# Fitting a nanobody to the helices of an HPt domain

How does a binder grip a surface where acidic and polar side chains sit beside exposed hydrocarbon? Covering the hydrocarbon is generally favorable, but each polar group buried along with it loses water and needs a new partner. That is the problem posed by a helical face of the HPt domain-containing protein from Dubosiella newyorkensis. Every structure and effect described here comes from computational prediction, not measurement.

The target sequence: MYTLKDCFKELGGSYEEVRKRLPSDKMIVKFLKKFIDDPSFASLQEAIQNKDREQAFLAAHTLKGVCQNLGMHDLYMQANQLSDLLRHEWDEQGVLVFEETVPVYERAIQAIEKI

The starting nanobody, our first lead: QVQLQESGGGLVQAGGSLRLSCAASGGDFEIDEMAWFRQAPGKAREFAAGIRPLFDLPDYEDSVKGRFTISRDNAKNTMYLQMNSLKPEDTAVYYCAAIIRIYISGTGKKKYKLYWGKGTQVTVSS

Predicted structure:
Amino acid sequence: MYTLKDCFKELGGSYEEVRKRLPSDKMIVKFLKKFIDDPSFASLQEAIQNKDREQAFLAAHTLKGVCQNLGMHDLYMQANQLSDLLRHEWDEQGVLVFEETVPVYERAIQAIEKI
Amino acid sequence: QVQLQESGGGLVQAGGSLRLSCAASGGDFEIDEMAWFRQAPGKAREFAAGIRPLFDLPDYEDSVKGRFTISRDNAKNTMYLQMNSLKPEDTAVYYCAAIIRIYISGTGKKKYKLYWGKGTQVTVSS
């Protein structure tokens, strides 16, 4: 049976750490399922395609914060790197980091969908 | 079409407070993210504080943590920034920013675009 602990292992995070912040498994599942509808990744993708630094930064920064609070460590690391790269000026390395972020995001969505 | 209107800027002495407002208007839209950026003289525009309406999760740059409080009135599509214990280093033009979800007519597809206000000047004197 696929558990929340199994899900957080796939997300690179810790169920125990998230449980300190969210008081029940039901609440954790609720917030993880809400992440499926979070627009930050789609906004980031559009911003990268358009080379819109400020939109890309804001979307990555928001994604970083959501992932940190939900214990999605692997995606947090990608979003944090993008946020840092694009904070002050456009950096083409951001396109490459975003390409690496896509499969991490897809794995996170697939993990969440199993619970 | 979408417009962001800032208000509440001005001149204040160090240690003082100001409250900025940003109202969004101009049609049928959904706001996915809202934030305040600031641009100090001679510097790039930088993130200061943000709030995601769906999750209601505020976030702040380290330099403003504990002094600034962001909040939102969802019914009015208005974001607020309460700025306390102001320092001369907070002197900047403050811009409201929002990522707006736009529905493409006839397709069911969505597009996300960042909108900016005109900015409001905050000046903190010694």

Numbering runs sequentially along each chain, not by an antibody scheme. Every change is in the binder, and each design is built on the current lead and compared with it.

## The CDR loops across the helical face

Does R52H/L114A bind more tightly or more loosely than the start? More loosely, the prediction says. In CDR2, R52 forms a salt bridge with target D38, while L114 in CDR3 rests against target E54 and Q55. The design has no reliable pose, so we cannot tell which change matters.

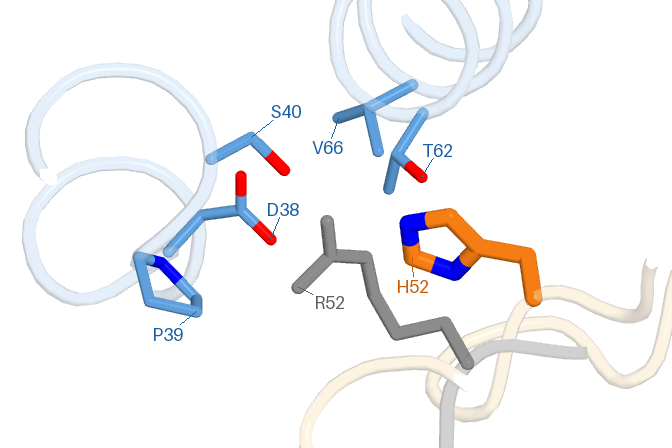
R52H near target D38 and T62, with the old side chain gray, the new one orange and target residues blue. Throughout, dashed lines are the polar contacts of just the one model drawn; the discussion ignores those that don't recur across predictions.

Should E33T/L114P go into affinity maturation? No; predicted binding falls sharply. E33 in CDR1 hydrogen-bonds to target S40 and T62, and the binder's L114 has a backbone hydrogen bond with target Q55. Proline could distort that backbone, but without a dependable structure this remains a guess.

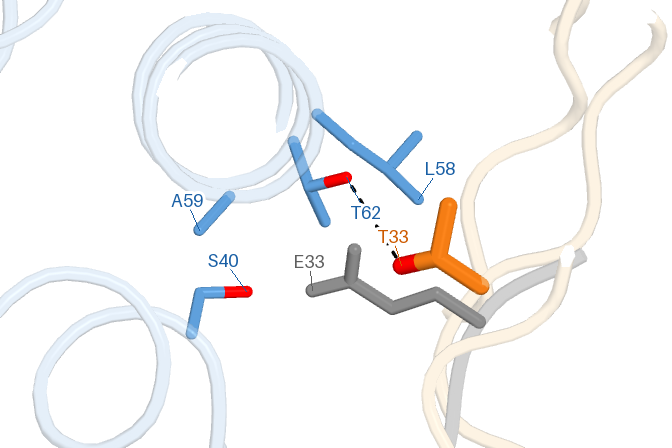
E33T beside target S40, L58 and T62.

Does D32L/K113S weaken or strengthen binding? Neither; it is predicted to hold steady, and we keep the start. Leucine in CDR1 lies against target P39 as aspartate does, and CDR3 position 113 only grazes target Q55 either way. Neither charge appears essential.

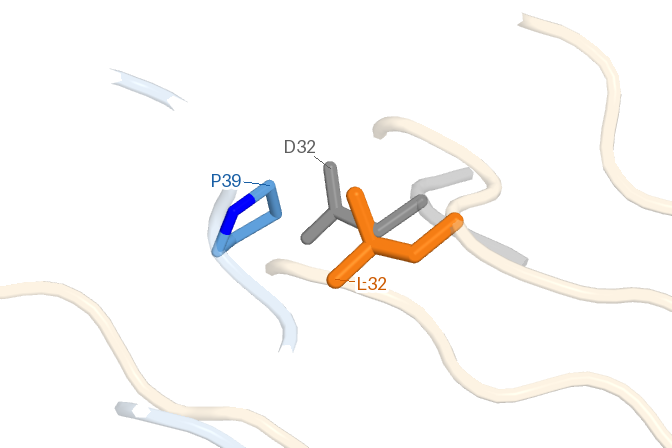
D32L next to target P39.

Is the grip tighter or looser with A35Y? Far looser, as modelled. This CDR1 alanine sits against target L58, and the tyrosine design cannot be placed with confidence. There is probably no room for a ring.

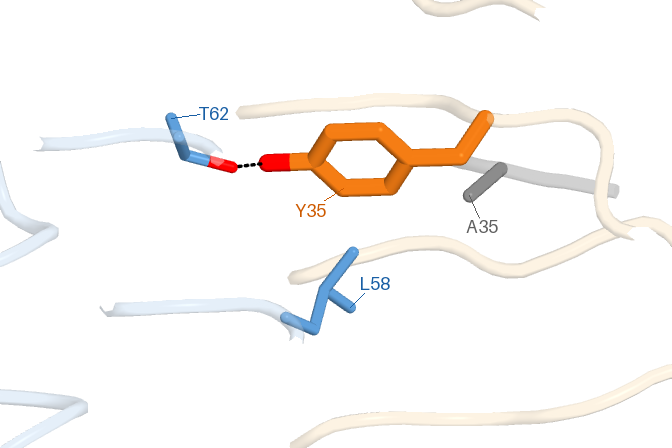
A35Y beside target L58 and T62.

Would you carry R101H/Y112V forward? No; it is expected to undermine binding, and its pose is uncertain. In CDR3, R101 merely brushes target P39, whereas Y112 spreads over target P39, A42, S43 and E46. The lost ring is the likelier cause, though the pair does not isolate it.

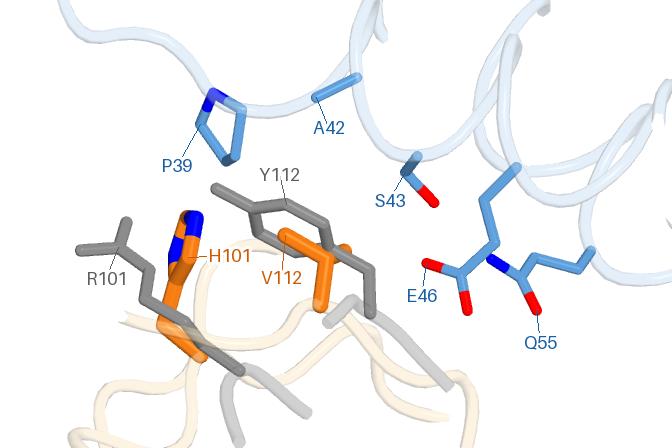
Y112V and R101H with target P39, A42, S43 and E46.

What does D59Y/Y112N do to binding? It weakens it in the prediction. D59 in CDR2 hydrogen-bonds to target H61, and asparagine at binder position 112 offers much less surface than tyrosine. No trustworthy pose emerges, and either change could be responsible.

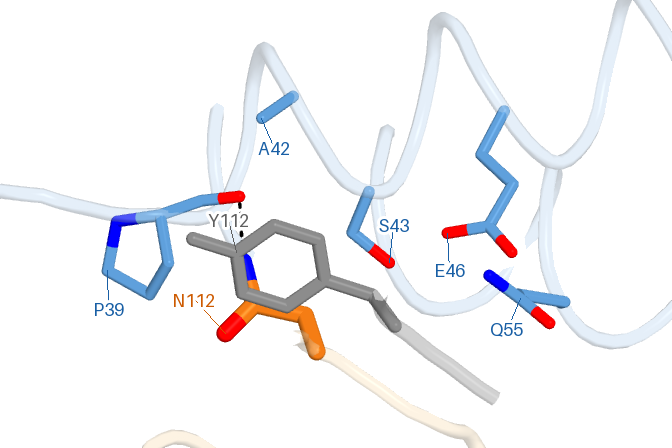
Y112N near target P39, A42, S43 and E46.

Does R52H/F55D hold on more tightly or more loosely? Neither; computed binding is about the same, so the start remains our lead. In CDR2, histidine trades the salt bridge to target D38 for contact with target V66, still touching T62. Binder position 55 leaves target V66 and only skims F31. The salt bridge looks dispensable, which casts suspicion on L114A in the first design.

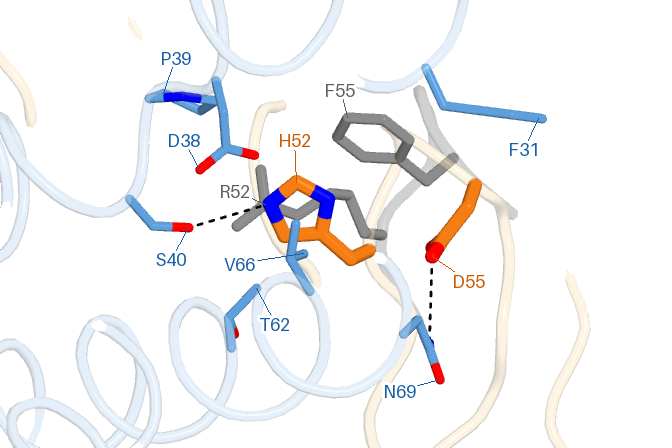
R52H and F55D among target F31, D38, T62 and V66.

Does D59L deserve a place in affinity maturation? Yes; it boosts predicted binding and becomes the current lead. A hydrogen bond to target H61 gives way to packing against target H61 and T62. Plausibly, leucine covers their ring and methyl surfaces without the cost of burying a charge. Elsewhere, binder E33 gains contact with target L58, and binder I99 leaves target S43.

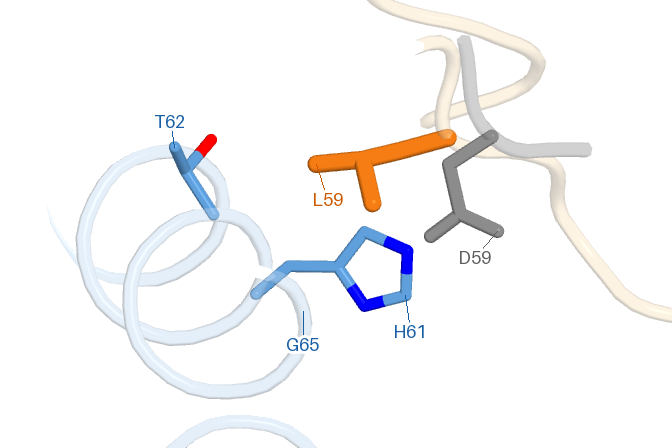
D59L with target H61, T62 and G65.

## CDR3 and CDR1 along target P39 to T62

With L59 in place, does L114E weaken or strengthen binding? It weakens it greatly in the model, leaving no convincing pose. The binder's leucine lies along target E54 and Q55, so glutamate would probably sacrifice nonpolar contact while setting one acid beside another.

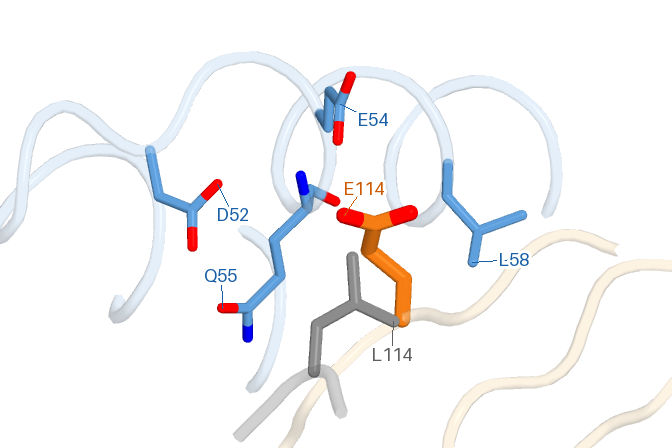
L114E near target D52, E54 and Q55.

Is L59D/Y112L tighter or looser than the current lead? Much looser, by prediction, with no settled placement. It undoes the leucine packing on target H61 and T62 and also removes the ring over target A42 and S43. We know aspartate is the poorer choice at 59, and losing the ring may compound that.

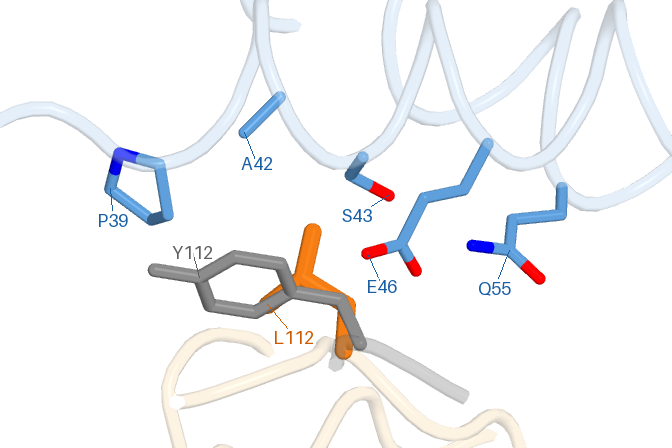
Y112L, laid onto the earlier design's pose, with target P39, A42, S43 and E46.

Should we keep K113S/L114H? No; expected binding drops steeply, and the complex cannot be modelled reliably. K113S has already appeared in a neutral design, so the likelier trouble is a polar ring replacing leucine against target E54 and Q55.

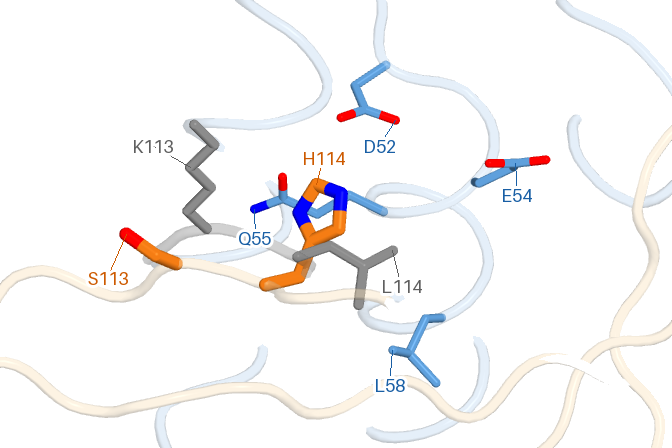
L114H and K113S beside target E54, Q55 and L58.

Does E33R/K111S help or hurt? It hurts predicted binding badly. K111 in CDR3 scarcely reaches target E46, but the binder's E33 sits against target L58 and T62, hydrogen-bonding to the latter. Arginine may be too bulky there, though no firm pose confirms it.

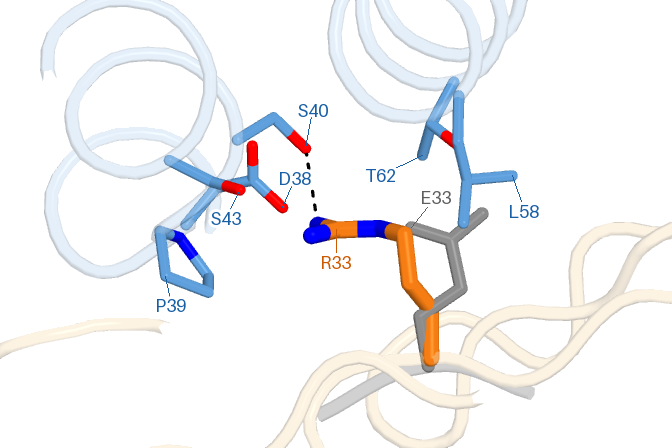
E33R among target S40, L58 and T62.

Does Y112K, on its own, tighten or loosen the complex? It loosens the modelled complex greatly, and its geometry becomes uncertain. A flexible, charged chain presumably cannot replace a broad ring across target P39, A42, S43 and E46. That reading also fits the designs carrying valine, asparagine or leucine here.

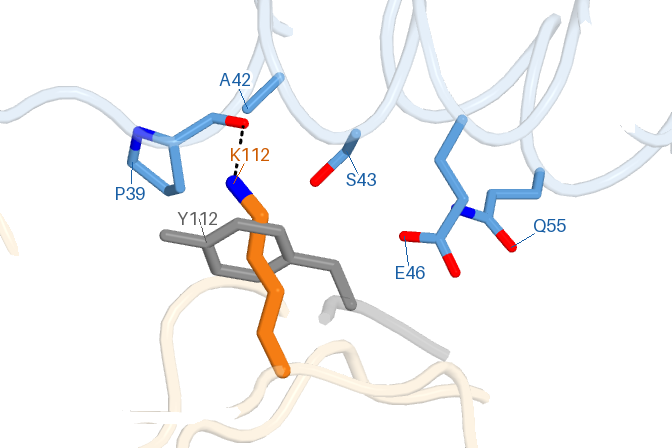
Y112K facing target P39, A42, S43 and E46.

## CDR2 and its neighbors around target D38 and T62

Should R52N/K111R go forward? Yes; predicted binding improves greatly, making this the current lead. Asparagine replaces the salt bridge to target D38 with a hydrogen bond, while binder position 111 still only grazes target E46. Binder L54 gains a backbone hydrogen bond with target K34 and contact with D37, and binder F55 reaches target F35. Framework contacts with target R53, L58 and H88 are lost. The shorter residue at 52 may let CDR2 settle closer, but the credit belongs to the pair.

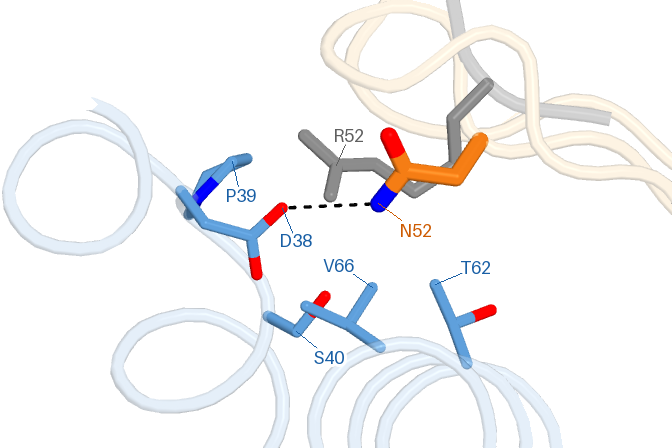
R52N with target D38, P39 and T62.

Does L54F/R101K weaken or strengthen this lead? It weakens its computed binding. Phenylalanine keeps leucine's contacts with target K34, D37 and D38 and adds P39, while binder position 101 loses its faint touch on target D37 and P39. These contacts do not readily explain the decline.

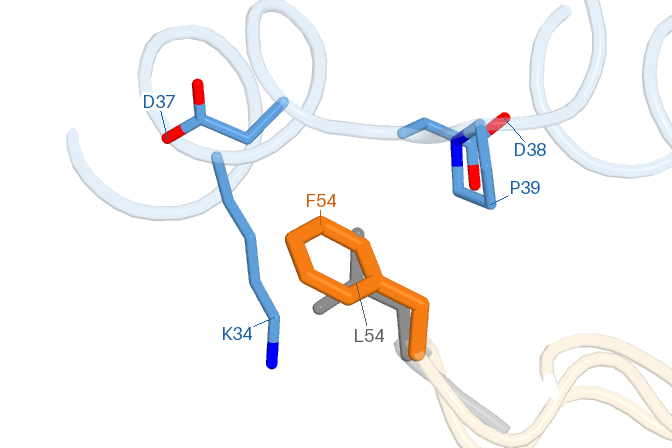
L54F against target K34, D37, D38 and P39.

Will F29S/E33A bind more tightly or more loosely? More tightly, the model predicts, so it becomes the current lead. CDR1 position 29 has no consistent target contact before or after. Alanine at 33 still touches target L58 but gives up the hydrogen bonds to target S40 and T62. Perhaps those bonds never repay the cost of burying glutamate, although F29S may also contribute.

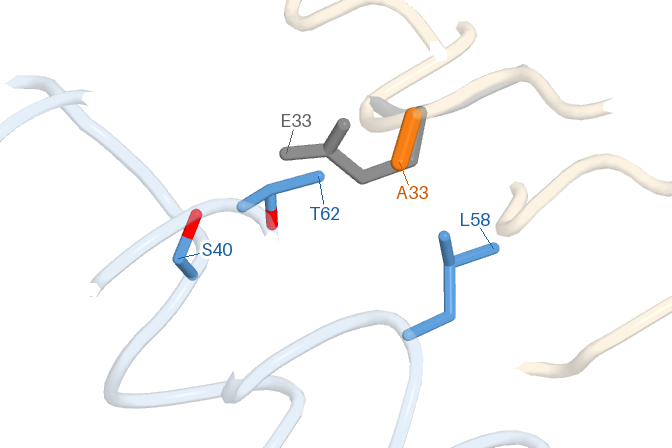
E33A near target S40, L58 and T62.

Is L57I worth including? It is optional; predicted binding seems unaffected, and the lead keeps leucine. This CDR2 residue lies on target G65, V66 and N69, and isoleucine, similar in size and chemistry, stays against V66 and N69.

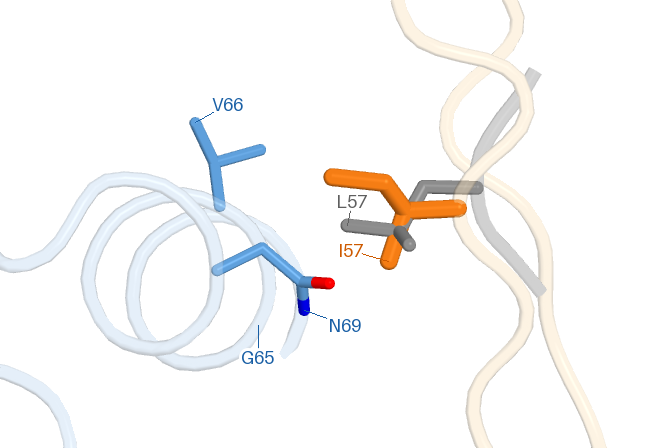
L57I beside target G65, V66 and N69.

Does L59D/K110Y strengthen or weaken binding? It is predicted to weaken it, so the lead stands. Aspartate regains its hydrogen bond to target H61 but loses contact with target T62, while CDR3 position 110 only skims target E46 either way. Given the gain from D59L alone, the reversal is the probable cause.

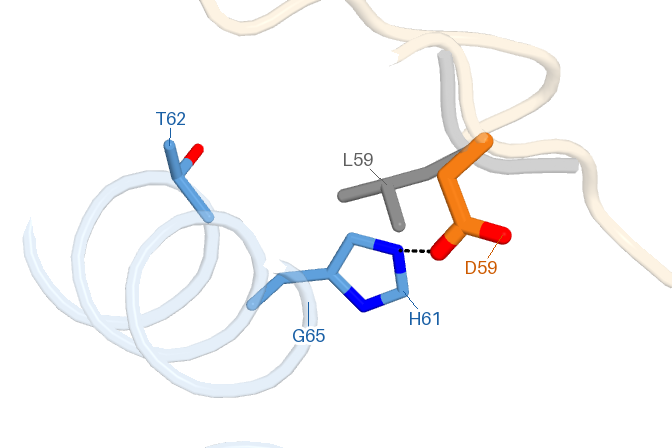
L59D with target H61, T62 and G65.

## The whole interface

The best design carries F29S/E33A/R52N/D59L/K111R. Its interface is confidently modelled, and it is predicted to bind far better than the start.

Its sequence: QVQLQESGGGLVQAGGSLRLSCAASGGDSEIDAMAWFRQAPGKAREFAAGINPLFDLPLYEDSVKGRFTISRDNAKNTMYLQMNSLKPEDTAVYYCAAIIRIYISGTGKKRYKLYWGKGTQVTVSS

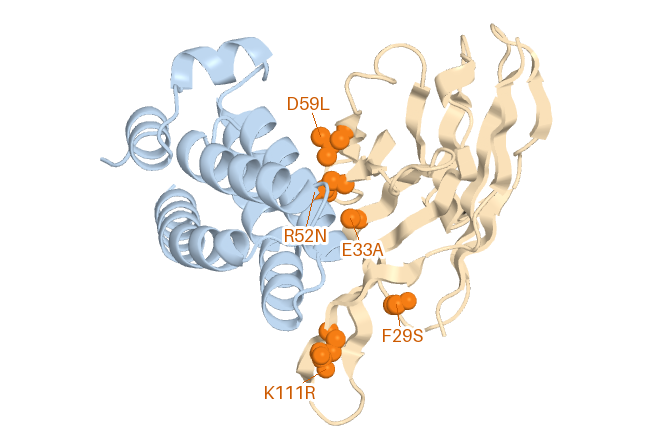
The final complex, with the target pale blue, the binder pale orange and side chains that differ from the start as orange spheres.

So what does this target want? In CDR3, the predictions favor an aromatic Y112 across target A42, S43 and E46, and a nonpolar L114 against target E54 and Q55. In CDR2, they favor leucine at 59 over target H61 and T62, with hydrophobic residues at binder positions 54 and 57. They also favor a compact, neutral N52 bonding to target D38, at least alongside binder R111, which forms a salt bridge with target E46 in the final model. Facing target L58, they prefer small side chains at binder position 35 and, together with F29S, at 33.

They argue against bulk at 35, a charged residue at 112 or 114, and aspartate at 59, even though it offers a hydrogen bond. Across this face, close packing appears to count for more than added charge.